# Fitting an antibody to the flagellar protein FlgN

An arginine projects from a helix of the target, flagellar protein FlgN from Methylobacteriaceae, and meets both chains of the starting antibody Fv. All structures and binding effects described here come from computation, and only experiments could confirm them.

Target sequence: MLLACIKRLEAVVEEETEALEARRAVDLDGLNRRKSQGLLELTRLTRGLDVAALDTTVAIHLARLRDKLARNQQVVALHLRALEEIDDTLAQVALAAESDGTYSARANLRS

Starting antibody: VH: QITLKESGPTLVKPTQTLTLTCTFSGFSPQYRSHLDSWIRQPPGKALEWLALILGDDLKYNNPSLKSRLTVTKDTSKNQVVLTMTNMDPVDTATYYCARLVIVTSDVYWGQGTLVTVSS VL: DIQMTQSPSSLSTSVGDRVTITCRASQGENSLYAWYQQKPGKAPKLLIYETSNLASGVASRFSGSGSGTDFTFTISSLQPEDVATYFCQQLHDNRYTFGQGTKLEIK

Backbone model:
Amino acid sequence: MLLACIKRLEAVVEEETEALEARRAVDLDGLNRRKSQGLLELTRLTRGLDVAALDTTVAIHLARLRDKLARNQQVVALHLRALEEIDDTLAQVALAAESDGTYSARANLRS
Amino acid sequence: QITLKESGPTLVKPTQTLTLTCTFSGFSPQYRSHLDSWIRQPPGKALEWLALILGDDLKYNNPSLKSRLTVTKDTSKNQVVLTMTNMDPVDTATYYCARLVIVTSDVYWGQGTLVTVSS
Amino acid sequence: DIQMTQSPSSLSTSVGDRVTITCRASQGENSLYAWYQQKPGKAPKLLIYETSNLASGVASRFSGSGSGTDFTFTISSLQPEDVATYFCQQLHDNRYTFGQGTKLEIK
């Protein structure tokens, strides 16, 4: 259950990042809904999880997801900045999230 | 240029403690999640896993050698250190370190260092 | 304890032939599988990761497949430079387990 959830979320995040880097037209609202649903499911499945007892395969996929999410947030922030949204705070938050993507695999578990 | 280099003694007497250092260079700082490992290969035999380190601090030792192994990681020096106590001639092997870069799935191996355990 | 049973232990065949090597794991839930090439005096080289993905810079004649606990490595057309020992690797339950290897030679 958990591993399958992580893999689905990896795929959604990679789909959005690839489309934005290629400058293809994408349904950002649809992708954001799928990302949000995946993140919510992941949060529910990881509540109370003991990181020290975590299976290494699951830990690898969580670390991969964290790094893919960090890259995705970078690309999304640049995309939103290019659209020149009036809310500079939102664009700055997205750009700042790029700099916070250094946490370990354990950080992705909200421990 | 990405490299891993094993360093340490090549000759150890029985009962002594072996300390090997793996030094990493050339890895991109933007990929921070690694699975680092120590693996040995006795002459003419299969590879045997010794230890894994996931990220900076999640460590797993081979249960058959568990009490003999200590692994530490110093990210400021780009080093992982293996300590193995009570060496015996059966521990004679080439010792490798390796790194999996998790996001890319690339795996890099050091050249290996032959450690001989004899009187 | 997990065992990786690899078959055959050695193989001698001709340039251009198809080569098949198999690996069976005693347990396989939530595992990652890889195939390595090792030449004498050298460190192992990754060929296939996560069962079927070709590693960076590896020739397309190499492939992997499998499911559950049974895994197959294939060289579609053997080349002279493919003379080496090949082995499977499993990551399961926080440990690596390696097959004993298949020594591949050309007649």
């Amino acid at each position: 259950m958990l591993l399958a959830c992580i893999k689905r979320l990896e795929a959604v995040v990679e789909e959005e990042t690839e489309a934005l880097e290629a400058r293809r037209a994408v349904d950002l609202d649809g992708l954001n809904r799928r990302k949000s649903q995946g993140l919510l499911e992941l949060t529910r499945l990881t509540r109370g999880l003991d990181v020290a007892a975590l299976d290494t395969t699951v830990a690898i996929h969580l670390a991969r997801l964290r790094d893919k999410l960090a890259r995705n947030q970078q690309v999304v922030a640049l995309h939103l900045r290019a659209l020149e949204e009036i809310d500079d705070t939102l664009a700055q938050v997205a750009l700042a999230a790029e700099s916070d993507g250094t946490y370990s695999a354990r950080a992705n578990l909200r421990s | 240029q990405i490299t891993l280099k094993e360093s340490g003694p090549t000759l150890v007497k029985p009962t002594q403690t072996l300390t090997l250092t793996c030094t990493f260079s050339g890895f991109s700082p933007q990929y921070r999640s690694h699975l680092d490992s120590w693996i040995r290969q006795p002459p003419g035999k299969a590879l045997e896993w010794l230890a894994l380190i996931l990220g900076d601090d999640l460590k797993y030792n081979n249960p058959s050698l568990k009490s003999r192994l200590t692994v530490t990681k110093d990210t400021s020096k780009n080093q992982v250190v293996l300590t193995m106590t009570n060496m015996d001639p059966v521990d004679t092997a080439t010792y490798y370190c390796a790194r999996l870069v998790i996001v890319t799935s690339d795996v890099y191996w050091g050249q290996g260092t032959l450690v001989t355990v004899s009187s | 304890d997990i065992q990786m049973t690899q078959s055959p232990s050695s193989l001698s065949t001709s340039v251009g032939d198809r080569v098949t090597i198999t690996c069976r794991a005693s347990q396989g839930e939530n595992s990652l599988y890889a195939w390595y090439q090792q030449k004498p005096g050298k460190a192992p080289k990754l060929l296939i990761y996560e069962t079927s993905n070709l590693a960076s810079g590896v020739a397309s004649r190499f492939s992997g497949s499998g499911s559950g606990t049974d895994f197959t490595f294939t060289i579609s057309s053997l080349q002279p430079e493919d003379v080496a020992t090949y082995f499977c690797q499993q990551l399961h339950d926080n440990r690596y387990t390696f097959g004993q290897g298949t020594k591949l030679e050309i007649k």

The prefixes H: and L: mark the antibody's heavy and light chains, and residues without a prefix belong to the target. Numbering runs sequentially along each chain and follows no antibody scheme. Each candidate is made from the parent, the best design so far, and compared with it.

## CDR-L1, the heavy-chain loops and the target helix

Q: L:L32, in CDR-L1, rests against T57. Is the L:L32F candidate predicted to bind better than the parent, worse, or the same?

A: Worse, so the leucine stays. The candidate has no reliable bound structure from which to read new contacts. One possibility is that a rigid aromatic ring fits poorly in the space beside T57.

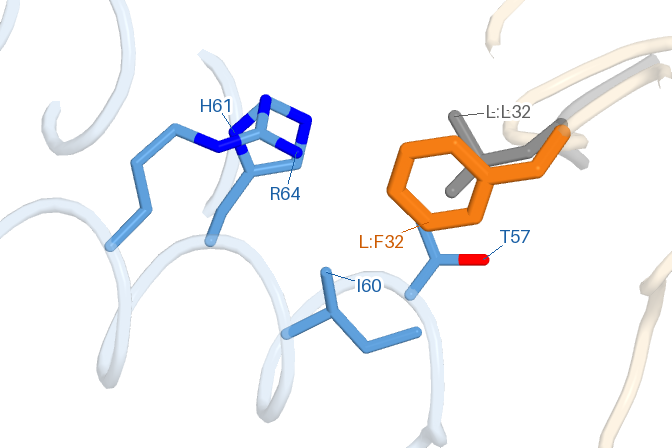
L:L32F near T57, I60, H61 and R64, with the old side chain gray, the new one orange and target residues blue. Throughout, dashed lines are the polar contacts of just the one model drawn; the discussion ignores those that don't recur across predictions.

Q: H:V103, in CDR-H3, lies against D67 and K68. Judge H:V103Y: does predicted binding drop?

A: No, it climbs, and this candidate becomes the parent. The tyrosine keeps both contacts and also reaches R71, one helical turn farther along. Its broad ring probably covers more of the long lysine and arginine side chains than valine can.

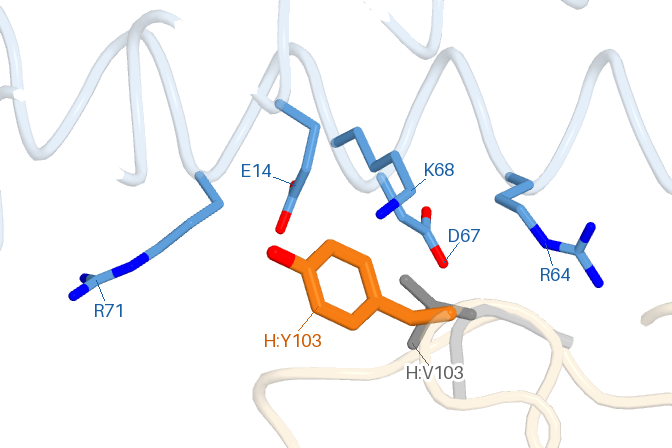
H:V103Y with target residues E14, R64, D67, K68 and R71.

Q: H:I102, also in CDR-H3, nestles among I60, A63 and R64, and its backbone hydrogen-bonds to R64. Is H:I102Q expected to give FlgN a stronger partner?

A: No, a far weaker one, and the parent stands. No dependable binding arrangement emerges. The likely cost is putting a polar amide into a patch formed by two nonpolar residues and the hydrocarbon stem of an arginine.

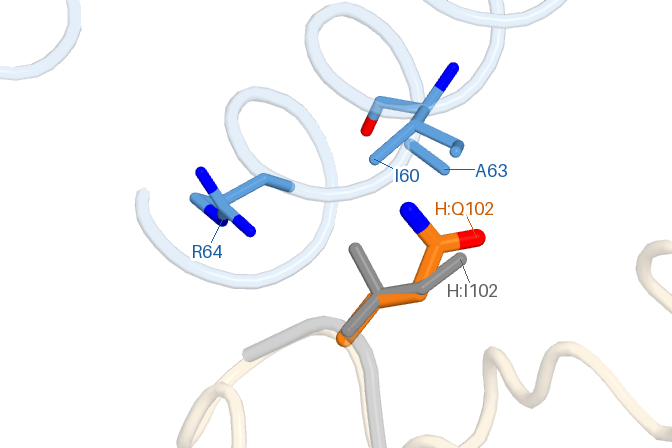
H:I102Q, laid onto the parent's pose, beside I60, A63 and R64.

Q: In the parent, H:S33 of CDR-H1 hydrogen-bonds to R66 and D67, H:Y60 of CDR-H2 grazes T56, and the backbone of L:N30 in CDR-L1 hydrogen-bonds to T57. True or false: a candidate with H:S33K, H:Y60G and L:N30Q is predicted to bind about as well as the parent?

A: False; its predicted binding is far worse, and none of the mutations is kept. Its placement on the target is uncertain. Lysine could disrupt the serine's hydrogen bonds and repel R66, while glycine could loosen its loop, but the separate effects are unknown.

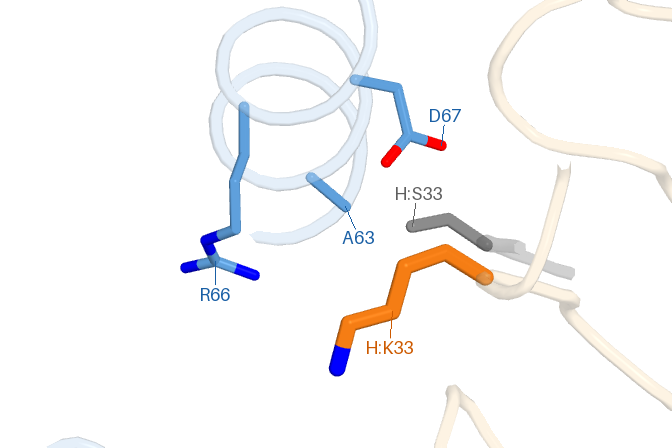
H:S33K beside target residues A63, R66 and D67.

## The CDR3 loops and their neighbours

Q: H:S105, in CDR-H3, hydrogen-bonds to R64. What is the predicted binding consequence of H:S105Q?

A: Reduced binding, so the serine remains. Glutamine still bonds to R64, and L:L32 gains contact with I60, but H:I102 loses both its contact with I60 and its backbone bond to R64. The longer side chain seems to preserve its own interaction at the expense of its neighbour's fit.

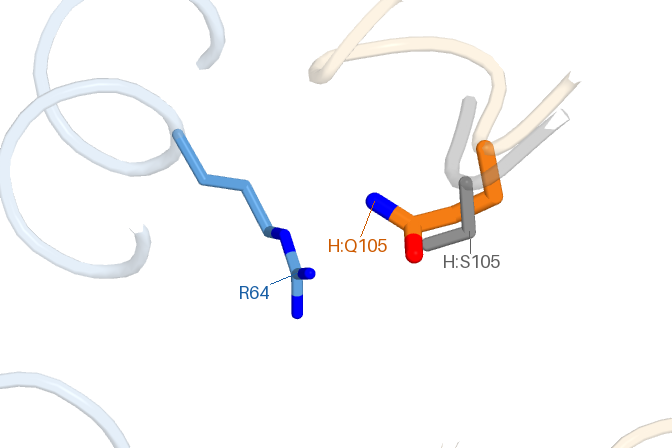
H:S105Q next to target residue R64.

Q: L:L91, in CDR-L3, sits against T56. Is L:L91H better, worse or the same for modelled binding?

A: Worse, and the parent is unchanged. Histidine contacts T56 and I60, H:L35 meets I60, and H:Y60 settles against T56 while bonding to the backbone of target L54. These added contacts do not explain the decline, though partly burying a polar ring may carry a cost.

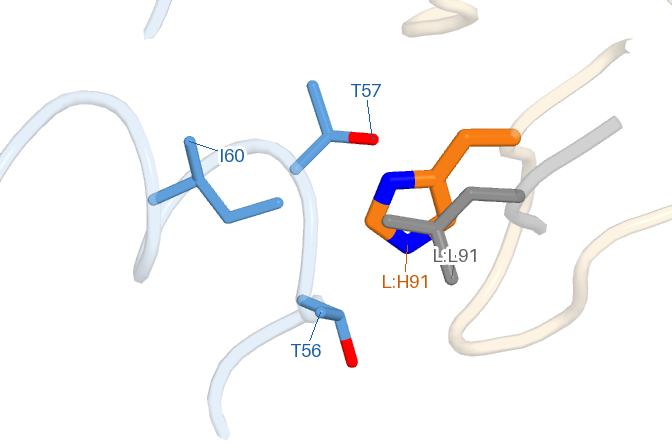
L:L91H with target residues T56, T57 and I60.

Q: L:N94, in CDR-L3, hydrogen-bonds with both the side chain and the backbone of T56. Judge L:N94G: does computed binding drop?

A: No, it climbs, and the glycine joins H:Y103 in the new parent. Only the bond from this residue's own backbone to T56 survives, while I60 gains contact with L:L91 and loses it with H:I102. The contacts offer no clear explanation; glycine's flexibility may let the loop sit more comfortably in this parent.

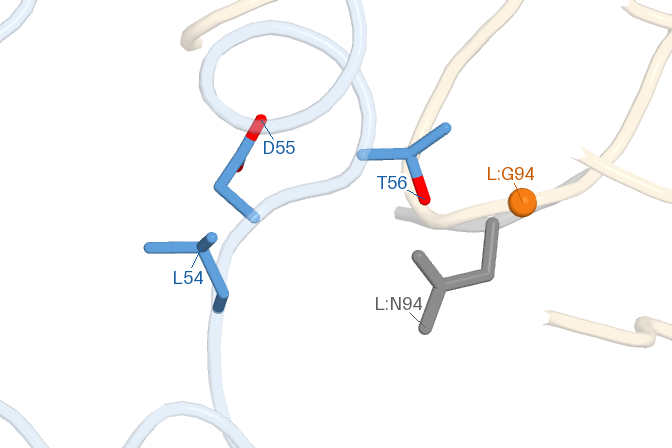
L:N94G beside target residues L54, D55 and T56.

Q: H:Q30 of CDR-H1 skims R71, H:I102 lies against A63 and R64 with a backbone bond to the latter, and L:E50 of CDR-L2 forms a salt bridge with R64. Are H:Q30W, H:I102Y and L:E50H together predicted to make a stronger partner?

A: No, a much weaker one, and all are discarded. There is no trustworthy model of the complex. Histidine removes the negative charge facing R64, and tyrosine may crowd the same spot, but the tryptophan could also contribute.

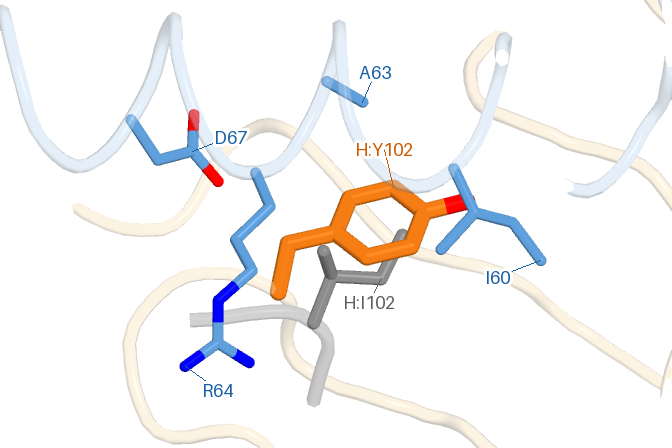
H:I102Y among target residues I60, A63, R64 and D67.

## The patch around D67

Q: H:S33 hydrogen-bonds to R66 and D67 through its hydroxyl, and to D67 through its backbone. True or false: the H:S33N candidate and the parent are expected to bind about equally?

A: False; the candidate is predicted to bind worse, so serine is retained. Asparagine only brushes A63, R66 and D67, and the hydrogen bonds disappear, although H:L35 gains contact with I60. Polarity alone appears insufficient here, since the bonds probably depend on serine's short reach.

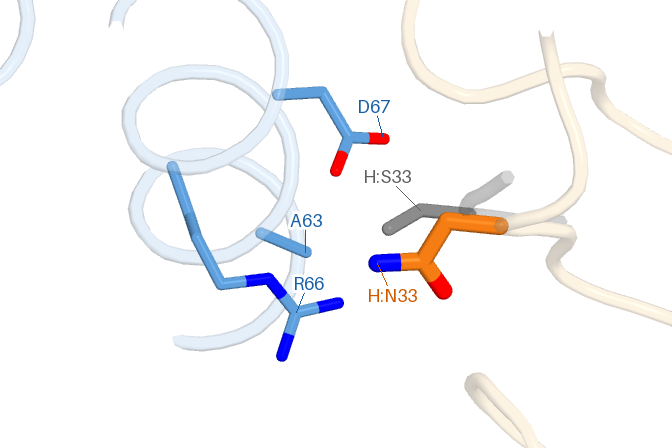
H:S33N facing target residues A63, R66 and D67.

Q: H:Y103 covers D67, K68 and R71, whereas L:H92 and L:R95 in CDR-L3 make no consistent target contact. How would you summarise the predicted effect of combining H:Y103V, L:H92R and L:R95Q?

A: Reduced binding, and the parent stays. Valine keeps D67 and K68 but loses R71, and neither new light-chain residue engages the target steadily. Elsewhere, H:L35 meets I60 and L:N30 bonds to D55. Losing the ring is a plausible cause, given its earlier benefit, but the light-chain mutations could act indirectly.

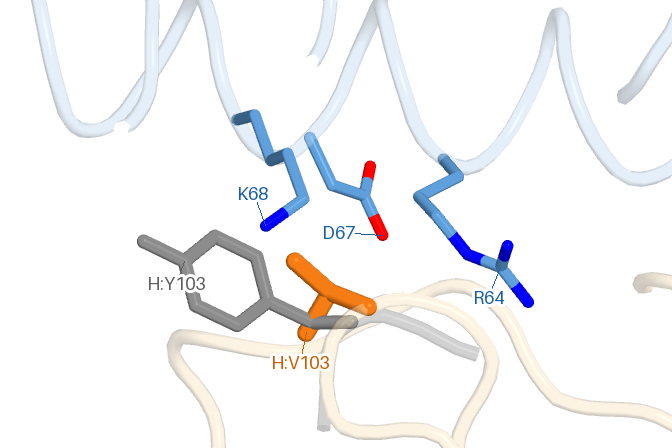
H:Y103V near R64, D67 and K68, with the parent laid onto the candidate's pose.

## Around T56 and along the helix

Q: H:Y60, in CDR-H2, makes only glancing contact with T56. Is H:Y60R predicted to be better, worse or the same for binding?

A: About the same, so it is not adopted. Arginine lightly touches A52, L54 and T56. H:L35 and H:I102 gain contact with I60, and the H:Y103 backbone bonds to K68, but L:L91 leaves I60 and L:G94 loses its bond to T56. These gains and losses may cancel.

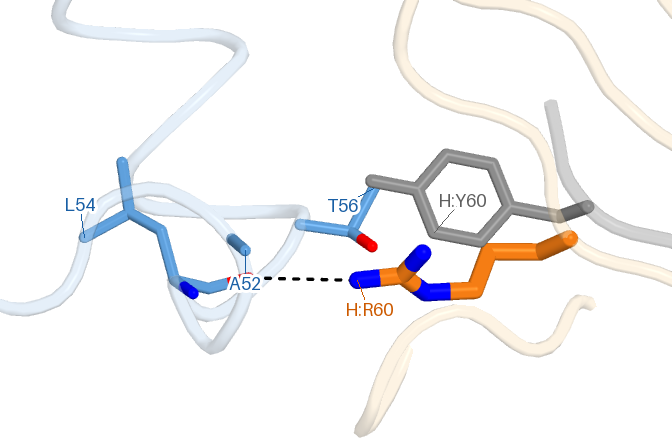
H:Y60R with target residues A52, L54 and T56.

Q: The parent still has H:Y60 just touching T56. Judge H:Y60I: does modelled binding drop?

A: Yes, it drops, and the candidate is set aside. Isoleucine also only grazes T56. Target I60 trades contact with L:L91 for H:L35, and L:D93 comes close to D55. Repulsion between those two acidic side chains may account for the loss.

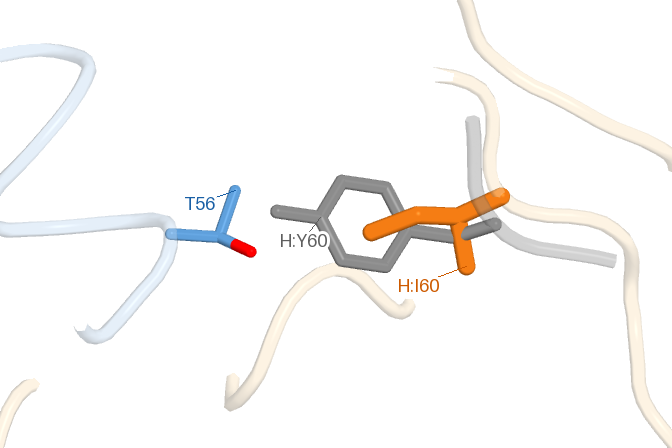
H:Y60I beside target residue T56.

Q: H:Y60 grazes T56, the L:G94 backbone bonds to T56, and H:I102 contacts A63 and R64, with its backbone bonded to R64. Do H:Y60R, H:I102L and L:G94N together give FlgN a stronger predicted partner?

A: Yes, a stronger one, and all three pass into the new parent. H:R60 hydrogen-bonds to T56 and the backbone of target L54. H:L102 keeps the isoleucine's contacts and adds I60, while L:N94 bonds to the side chain and backbone of T56.

Elsewhere, H:L35 replaces L:L91 against I60, the H:Y103 backbone bonds to K68, and H:S105 releases R64. The arginine alone is neutral, and glycine beats asparagine in an earlier parent, so the mutations may depend on one another. Leucine is not tested alone and cannot be given the credit.

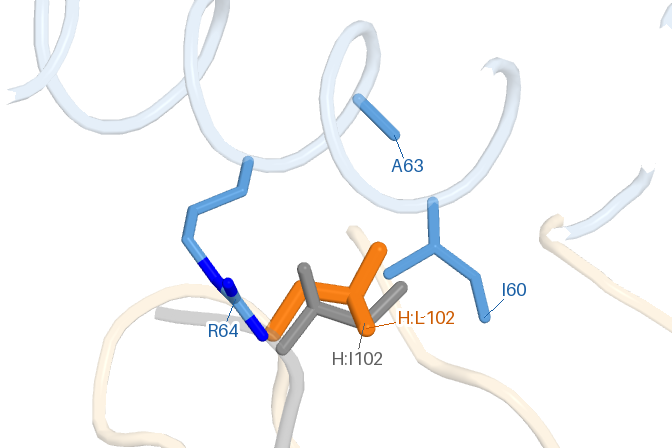
H:I102L among target residues I60, A63 and R64.

## The CDR1 loops and surrounding contacts

Q: H:S33 hydrogen-bonds to R66 and D67, L:S31 of CDR-L1 skims T57, and L:D93 of CDR-L3 skims D55. True or false: combining H:S33G, L:S31N and L:D93F leaves predicted binding about equal?

A: False; predicted binding is worse, and the parent stands. Glycine retains only the backbone bond to D67, the new light-chain residues make the same faint contacts as the old, and H:L102 loses I60. The missing hydroxyl is a reasonable suspect, consistent with H:S33N, although this candidate does not isolate it.

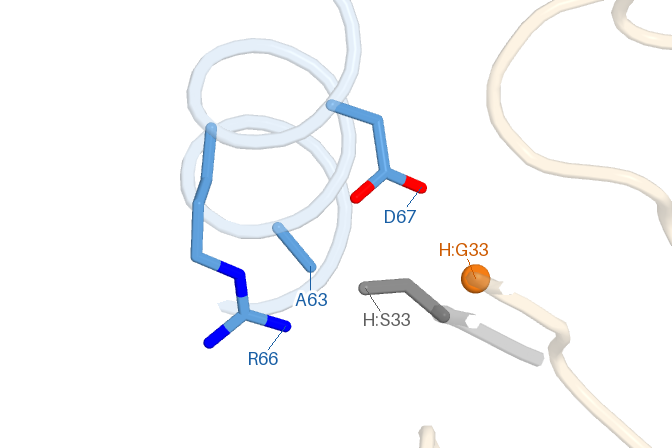
H:S33G near target residues A63, R66 and D67.

Q: L:N30, in CDR-L1, rests on target residue L3 and bonds to T57 through its backbone. What is the computed binding consequence of L:N30Y?

A: Essentially unaltered binding, so asparagine stays. Tyrosine keeps both interactions and spreads over D55, T57 and V58. The wider contact brings no evident benefit, and the contacts alone do not say why.

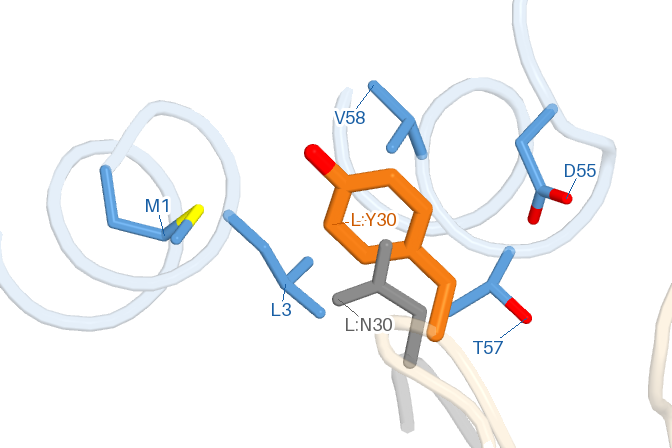
L:N30Y with target residues M1, L3, D55, T57 and V58.

Q: H:L54 of CDR-H2 lies against A59 and I60, L:E50 pairs with R64, and L:L91 rests on T56. Is a candidate with H:L54A, L:E50Q and L:L91Q predicted to bind better, worse or the same?

A: Far worse, and it is not carried forward. No convincing bound structure is obtained. The mutations shorten one nonpolar side chain, remove the charge needed for a salt bridge and make another nonpolar side chain polar. Any or all of these could be responsible.

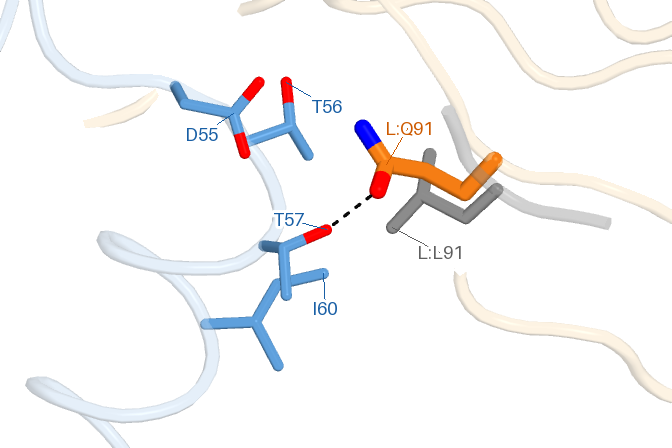
L:L91Q beside target residues D55, T56, T57 and I60.

Q: H:R32, in CDR-H1, has only marginal contact with D67. Judge H:R32V: does predicted binding drop?

A: No, it holds about steady, and the parent is kept. Valine touches D67 just as lightly. Despite their opposite charges, the arginine and D67 apparently gain little from each other.

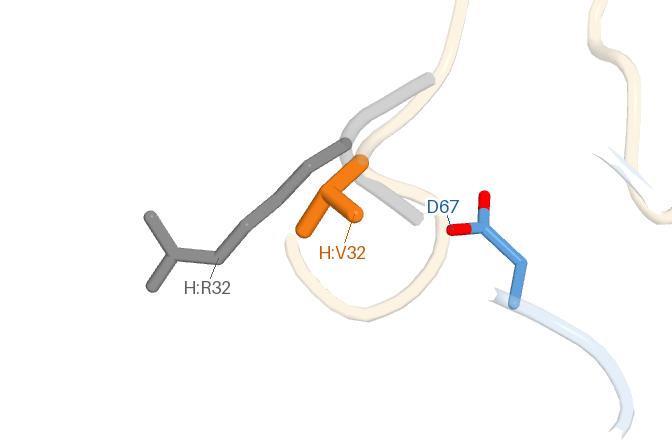
H:R32V next to target residue D67.

## The whole interface

The best design overall is: VH: QITLKESGPTLVKPTQTLTLTCTFSGFSPQYRSHLDSWIRQPPGKALEWLALILGDDLKRNNPSLKSRLTVTKDTSKNQVVLTMTNMDPVDTATYYCARLVLYTSDVYWGQGTLVTVSS VL: DIQMTQSPSSLSTSVGDRVTITCRASQGENSLYAWYQQKPGKAPKLLIYETSNLASGVASRFSGSGSGTDFTFTISSLQPEDVATYFCQQLHDNRYTFGQGTKLEIK

It differs from the start by H:Y60R, H:I102L and H:V103Y, with L:N94 restored after its spell as glycine. It is predicted to bind far better than the starting antibody, and its interface is modelled with confidence.

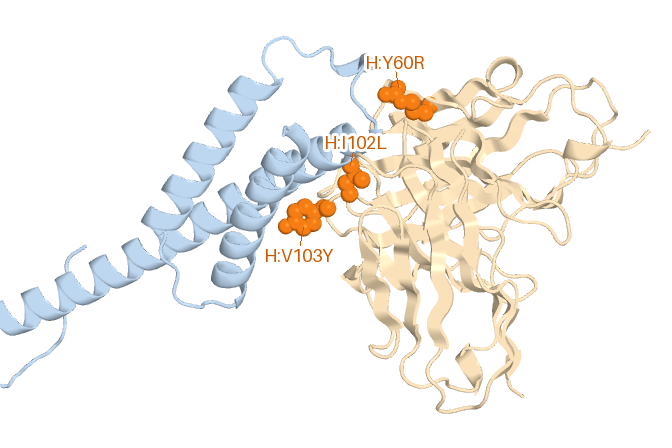
The final complex, with the target pale blue, the antibody pale orange and side chains that differ from the start as orange spheres.

Along the target helix, the predictions favor a branched nonpolar side chain, such as H:L102, against I60, A63 and R64, and an aromatic H:Y103 spanning D67, K68 and R71. They favor a small hydroxyl at H:S33 for R66 and D67, and serine over glutamine at H:S105. The best design also keeps the acidic L:E50 opposite R64 and the nonpolar H:L54 on A59 and I60, though neither is tested alone.

Near T56 and T57, the predictions favor the leucines L:L91 and L:L32. H:R60 and L:N94 supply hydrogen bonds there, but their advantage appears only in combination with H:L102. L:N30 and H:R32 each tolerate a quite different side chain.

The changes to avoid, on these predictions, are a polar amide in place of H:L102, larger replacements for the two serines, rings in place of the two light-chain leucines, and probably anything that brings an acid close to D55. Added contacts alone are no assurance of better predicted binding.